The target is the bacterial protein Aec77: MFGDSGGQSSYSLRVVDESDRTSADCTPPFVALTGIRCSTAHITETDNAWLYSLSHQTSDFGESEWIHFTGTGYLLRTDAWSYPVLRLKRLGLSKTFRRLVVTLIRRYGVSLIHLDASAGYLPGLPTFDW

The starting design is a 63-residue minibinder: SELIEILEPLEQKLLIAPFEITDNINLSEKEKSEYLDKYEDKQDKFFEYLYKKVEKIEKELNQ

Predicted complex (target, then binder):
């Protein structure tokens, strides 16, 4: 849903304070988020298989609450947990995948990562054949 | 429980911290990978030790 437009583009969304509905002043009525869309070529085949499994979990505290299969890739909400990179480590995602996530967050300031098979490549990031 | 709540934010911070170095120093992709591998190996051993110590201390404090 988010970022289904444009390949390599980042989304110019802004996060607003969760208390905006209780404030007396001009607080925005919505939560704005910044996202980026890039190719699934930036992940390994093994990590792709793992993301697929995690996005289809049905448990009460399953990872499908923040890792969503989009039909052609995945949408990750990295702001869903206080410690998303630690969570990826504990879930067994590879060092390669965790380095990608940290790089995207740091380089582009994003909280949404849309990996898509039809999206373009980002500069300076490794790609994998699968 | 309280000690673990301190360790998790620290572990998250240290998983991200080496990228401050690799982003600010002109390194090849190979050099970045080698640096990160060494850092992550040392970090993993350090936190394995810390979590074991915390679990032991919390067990003793909880009677």
């Amino acid at each position: 849903m988010f970022g289904d437009s444009g390949g390599q583009s980042s989304y110019s969304l802004r996060v607003v304070d969760e208390s905006d509905r209780t404030s007396a002043d001009c607080t925005p009525p919505f939560v704005a988020l910044t996202g980026i869309r890039c190719s699934t070529a930036h992940i390994t085949e093994t990590d792709n298989a793992w993301l697929y499994s995690l996005s289809h979990q049905t448990s009460d505290f399953g990872e499908s609450e923040w890792i969503h299969f989009t039909g052609t890739g995945y949408l990750l909400r990295t702001d869903a947990w206080s410690y998303p990179v630690l969570r990826l480590k504990r879930l067994g995602l590879s060092k390669t995948f965790r380095r990608l996530v940290v790089t995207l967050i740091r380089r582009y300031g994003v909280s949404l990562i849309h990996l898509d098979a039809s999206a373009g490549y980002l500069p300076g990031l490794p790609t994998f054949d699968w | 429980s309280e000690l673990i709540e301190i360790l998790e934010p620290l572990e998250q911070k240290l998983l991200i911290a080496p990228f401050e170095i690799t982003d600010n120093i002109n390194l090849s992709e190979k050099e970045k990978s080698e640096y990160l591998d060494k850092y992550e190996d040392k970090q993993d051993k350090f936190f394995e030790y810390l979590y074991k110590k915390v679990e032991k201390i919390e067990k003793e404090l909880n009677q």

The target site is mostly helical, with hydrophobic Pro84, Val85, Leu86 and Val102, basic Lys89, Arg90, Lys95, Arg98, Arg99 and Arg106, and Tyr83 in a loop. All edits are in the binder's two helices unless noted. Nothing here is measured: every structure and every effect on binding is a model's prediction.

Step 1. Is Glu8Asp with Leu36Ala an upgrade?

Result: No, a large predicted downgrade, with no reliable pose. Glu8, in the binder's first helix, lies against the target's Tyr83 and Leu86 and forms a salt bridge with Arg90. Leu36, in the second, rests on the target's Arg99. Both replacements are shorter and may fall out of reach.

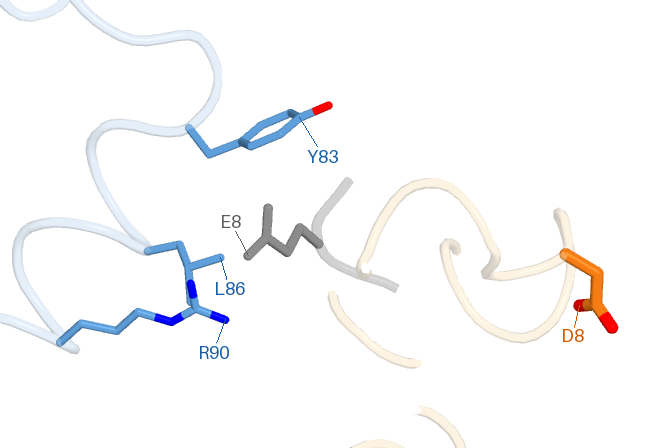
Glu8Asp overlaid on the earlier pose near Tyr83, Leu86 and Arg90, with the old side chain gray, the new one orange and target residues blue. These views use one predicted model apiece and draw its polar contacts as dashes; the description keeps to bonds found in a majority of the models.

Step 2. With Glu8Val and Ile16Phe, is the complex more or less stable?

Result: Much less stable, the model predicts. Valine cannot pair with the target's Arg90 and only grazes Ser82. Ile16 sits on the target's Val85 and Val102, whereas the bulkier phenylalanine meets Val102, Ile105 and Arg106. The binder shifts, and its Glu11 loses Leu86 and Lys89.

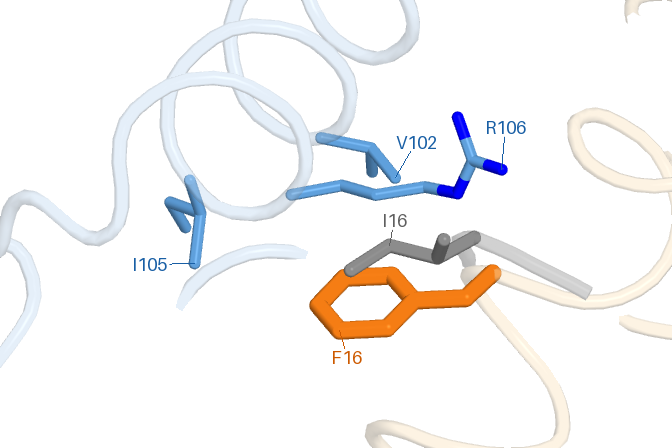
Ile16Phe near Val102, Ile105 and Arg106, with the old binder overlaid on the new pose.

Step 3. Do Asp23Gln, Glu40Asp and Tyr51Gln weaken or strengthen the grip?

Result: They greatly weaken the predicted grip, leaving the pose uncertain. The edits disturb three links to target arginines: the salt bridges from Asp23 to Arg106 and Glu40 to Arg99, and the hydrogen bond from Tyr51 to Arg90. Their separate costs are unknown.

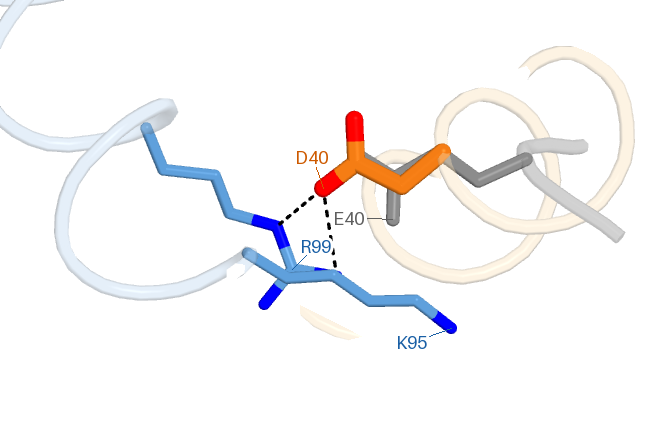
Glu40Asp near the target's Lys95 and Arg99.

Step 4. Do Glu8Asp and Glu40Leu help or hurt?

Result: They hurt badly in the prediction, and no dependable pose emerges. Leucine might lie along the target's Lys95 as Glu40 does, but it cannot balance Arg99's charge. The acid facing Arg90 is also shortened.

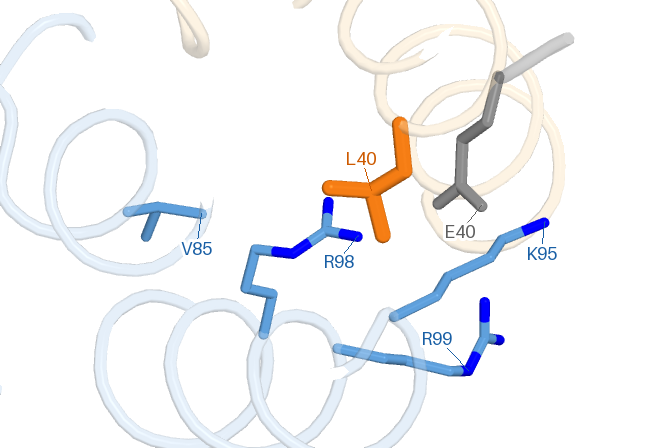
Glu40Leu near Val85, Lys95, Arg98 and Arg99.

Step 5. Would Pro9Asp and Glu40Arg compromise the binder's hold?

Result: Yes, severely, according to the model, which cannot place the binder with confidence. Pro9's ring touches the target's Tyr83, and aspartate offers less nonpolar surface. Arg40 brings positive charge toward the target's Lys95 and Arg99, where repulsion is plausible.

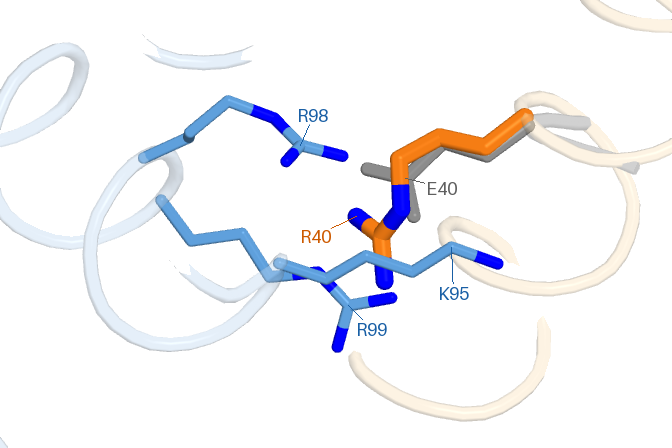
Glu40Arg overlaid on the earlier pose near Lys95, Arg98 and Arg99.

Step 6. Is the set Phe19His, Glu40Met and Glu48Asp an upgrade?

Result: No, a steep computed downgrade without a settled pose. Phe19 spans the target's Val102, Arg99 and Arg106, and histidine is smaller and more polar. Methionine removes the charge at position 40, while Glu48 has no lasting contact to lose.

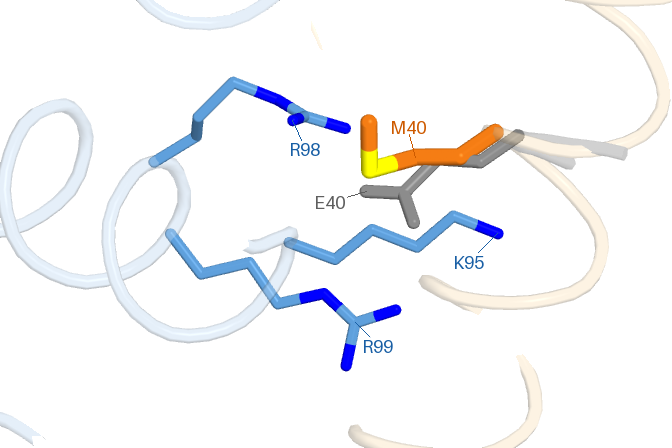
Glu40Met overlaid on the earlier pose near Lys95, Arg98 and Arg99.

Step 7. Do Asp23Gln, Ser33Trp and Glu40Asn make the complex more or less stable?

Result: Far less stable in the model, with no trustworthy pose. Neutral amides replace the acids paired with the target's Arg106 and Arg99. Ser33 only brushes Arg99, and tryptophan may crowd that spot.

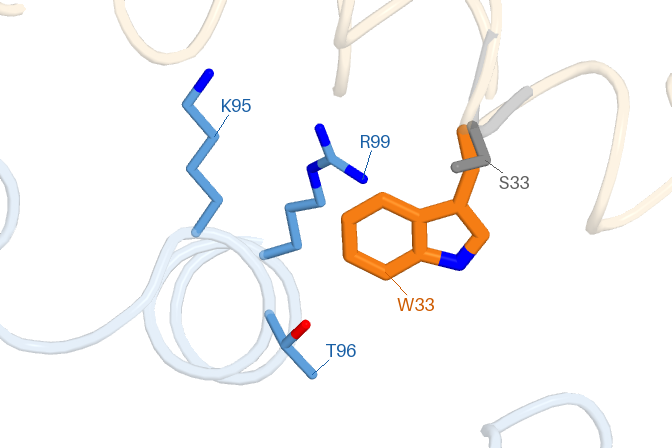
Ser33Trp overlaid on the earlier pose near Lys95, Thr96 and Arg99.

Step 8. Is the grip weaker or stronger with Phe19Trp, Asp23Gln and Tyr51Leu?

Result: Much weaker, as predicted, and the pose is unresolved. Tryptophan may be too large for Phe19's place on the target's Val102. Glutamine also gives up the salt bridge to Arg106, and leucine lacks a hydroxyl for Arg90.

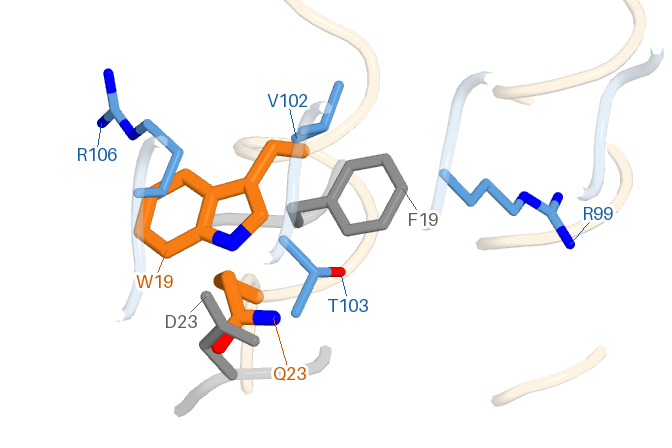
Phe19Trp and Asp23Gln near Arg99, Val102, Thr103 and Arg106.

Step 9. Do Pro9Lys, Glu20Asp and Glu40Arg help or hurt?

Result: They are predicted to hurt greatly, with no convincing pose. Lysine replaces the ring beside the target's Tyr83, and aspartate shortens a side chain resting on Arg106. The charge reversal at position 40, shared with step 5, is a reasonable suspect.

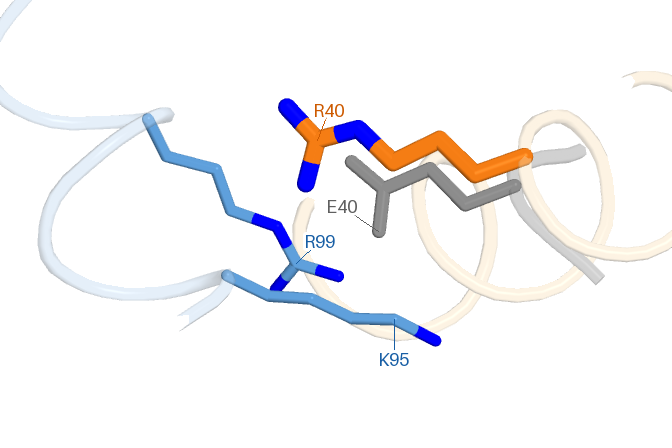
Glu40Arg overlaid on the earlier pose near Lys95 and Arg99.

Step 10. Would Glu8Asp, Glu29Leu and Leu36Ile compromise the hold?

Result: Yes, the modelled hold suffers badly, and the binder sits differently. Asp8 keeps none of Glu8's contacts, suggesting that charge without reach is insufficient. Position 29 goes from grazing the target's Gly124 to grazing Pro126, and position 36 moves from Arg99 to Lys95.

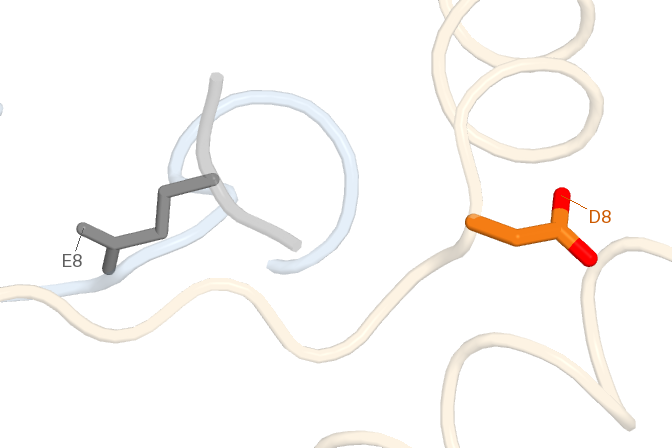
Glu8Asp with the old binder overlaid on the new pose and no target residue near enough to draw.

Step 11. Is the set Pro9Arg, Gln12Asn and Leu27Met an upgrade?

Result: Yes, a predicted upgrade, and all three edits carry forward in the best design so far. Arg9 still rests on the target's Tyr83. Asn12 keeps Gln12's contact with Tyr83 and its hydrogen bonds to the backbone of Val85 and Leu86, but leans on Leu86 instead of Val85. Met27, in a loop, stays clear of the target, as Leu27 does.

The binder's Glu5 now touches and hydrogen-bonds to Tyr83. A shorter amide and the removal of a helix-straining proline may seat this end better, though no edit is tested alone.

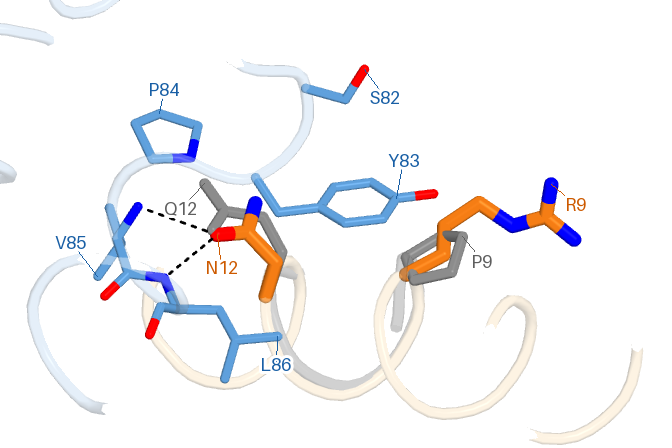
Gln12Asn and Pro9Arg near Tyr83, Val85 and Leu86.

Step 12. With Phe19Tyr and Asp23Gly, is the complex more or less stable?

Result: Far less stable than the best design so far, by prediction. Tyr19 keeps the target's Arg99 and Val102 but loses Arg106. Gly23 gives up the salt bridge to Arg106 and may loosen the helix. Farther away, the binder's Glu5 and Glu8 lose Tyr83.

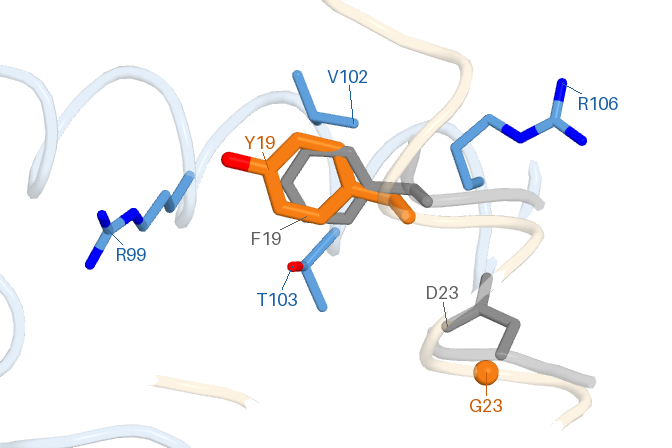
Phe19Tyr and Asp23Gly near Arg99, Val102 and Arg106.

Step 13. Do Phe19Gln and Asp37Gln weaken or strengthen the grip?

Result: They sharply weaken the computed grip, and the pose becomes doubtful. Both positions meet the target's Arg99, Phe19 with its ring and Asp37 with its charge. Glutamine supplies neither.

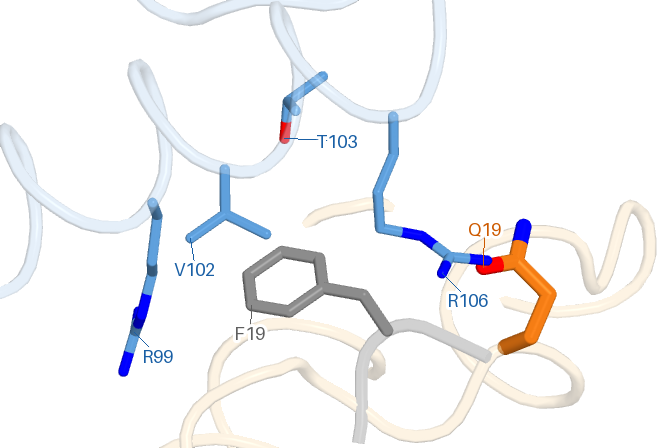
Phe19Gln overlaid on the earlier pose near Arg99, Val102 and Arg106.

Step 14. Do Leu36Ile and Glu40Met help or hurt?

Result: They hurt the predicted binding. Ile36 stays on the target's Arg99, and Met40 lies along Lys95 and Arg99 without Glu40's salt bridge. The binder's Ser33 gains hydrogen bonds to Arg99 and Asp37 pairs with Lys95, but Glu5 and Glu8 lose Tyr83. The new links apparently do not cover the losses.

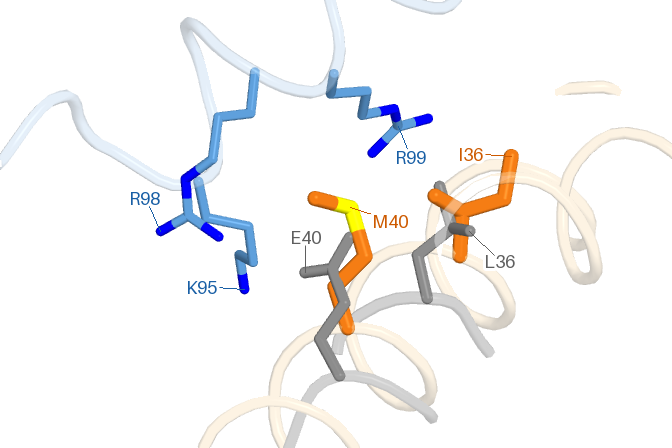
Glu40Met and Leu36Ile near Lys95, Arg98 and Arg99.

Step 15. Would Leu36Ile and Asp41Ser compromise the hold?

Result: Unlikely; the hold is predicted to tighten, and both edits join the best design so far. Ile36 moves from the target's Arg99 to Lys95, while Ser41 gives up Asp41's salt bridge to Lys95. The binder's Phe19 trades Arg106 for Lys95 and Arg98, and Thr22 hydrogen-bonds to Arg99. Glu11 loses its pairing with Lys89, and Asp37 its pairing with Arg99.

The benefit may lie in this rearrangement, though the contacts do not settle why. Leu36Ile also appears in two losing steps, so its value may depend on the accompanying edits.

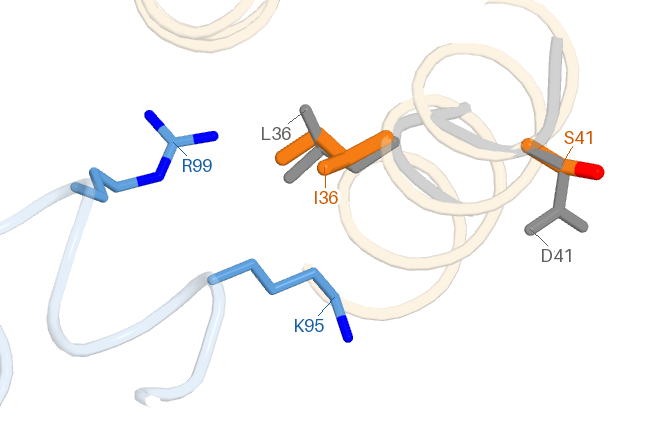
Leu36Ile and Asp41Ser near Lys95 and Arg99, with the old binder overlaid on the new pose.

Step 16. Is Glu8Lys with Glu40Leu an upgrade?

Result: No, a major predicted downgrade with no firm pose. Glu8 pairs with the target's Arg90, and Glu40 now pairs with Arg98. Lysine probably repels the former, and leucine cannot form a salt bridge with the latter.

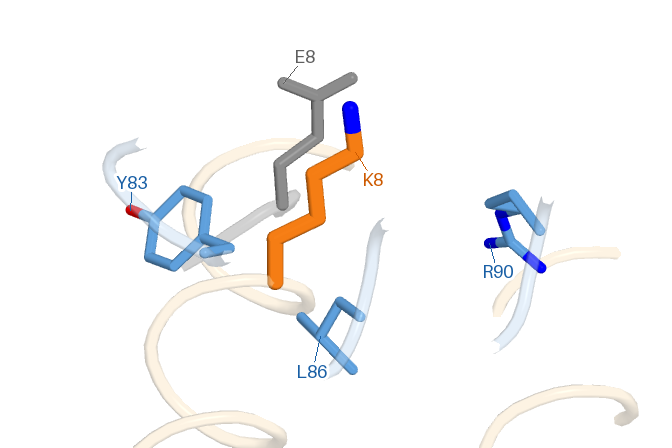
Glu8Lys near Tyr83, Leu86 and Arg90.

Step 17. Do Ser33Asp, Glu40Met and Glu48Asp make the complex more or less stable?

Result: Much less stable in the prediction, despite new salt bridges from Asp33 to the target's Arg99 and from the previously unengaged position 48 to Lys89. Ser33's hydrogen bond to Lys95 goes, and Met40 lies on Lys95 and Arg99 instead of pairing with Arg98. The binder shifts, its Glu5 leaves Tyr83, and Glu11 swaps Arg90 for Lys89. Added charge pairs seem not to make up for the altered seating.

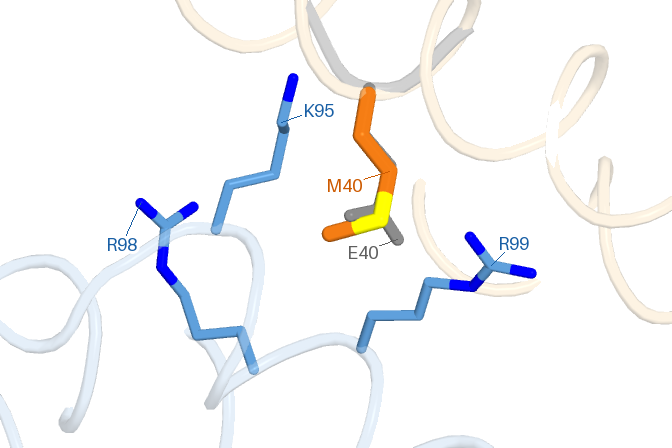
Glu40Met near Lys95, Arg98 and Arg99, with the old binder overlaid on the new pose.

The overall best design carries Pro9Arg, Gln12Asn, Leu27Met, Leu36Ile and Asp41Ser. It is predicted to bind far better than the start, with a confidently modelled interface.

Its sequence is: SELIEILERLENKLLIAPFEITDNINMSEKEKSEYIDKYESKQDKFFEYLYKKVEKIEKELNQ

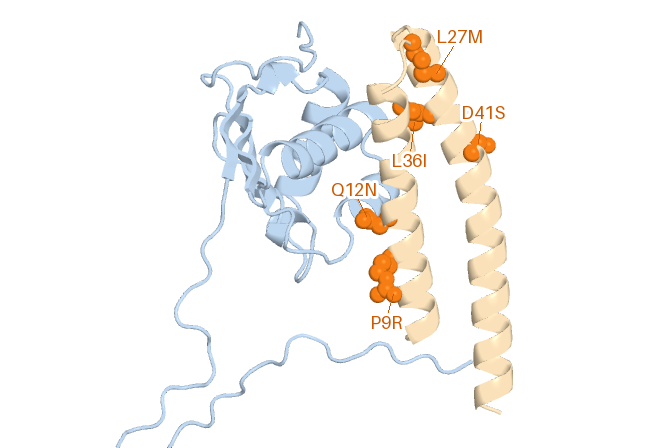
The final complex, with the target pale blue, the binder pale orange and the changed side chains as orange spheres.

What does this target want from a binder?

The predictions favor a hydrophobic strip flanked by well-placed acids. The binder's Leu15, Ile16 and Phe19 cover the target's Val85, Leu86 and Val102. A small amide at position 12 bonds to the backbone of Val85 and Leu86, while Glu5, Glu8 and Arg9 gather around Tyr83. Ile36 lies against Lys95.

Around this strip, the binder's Glu8 and Glu11 pair with the target's Arg90, Glu20 with Arg106, Asp23 with Arg99, Asp37 with Lys95, Glu40 with Arg98 and Asp44 with Lys89. Thr22, Ser33 and Tyr51 add hydrogen bonds to Arg99, Lys95 and Arg90, respectively.

The predictions argue against shortening, neutralizing or reversing the charge of Glu8 or Glu40, removing Asp23's charge, or replacing Phe19, even with another aromatic residue. Every variant that does so fares worse, although each carries other edits too. Yet the acid at position 41 can go, so the placement of charges appears to matter more than their number.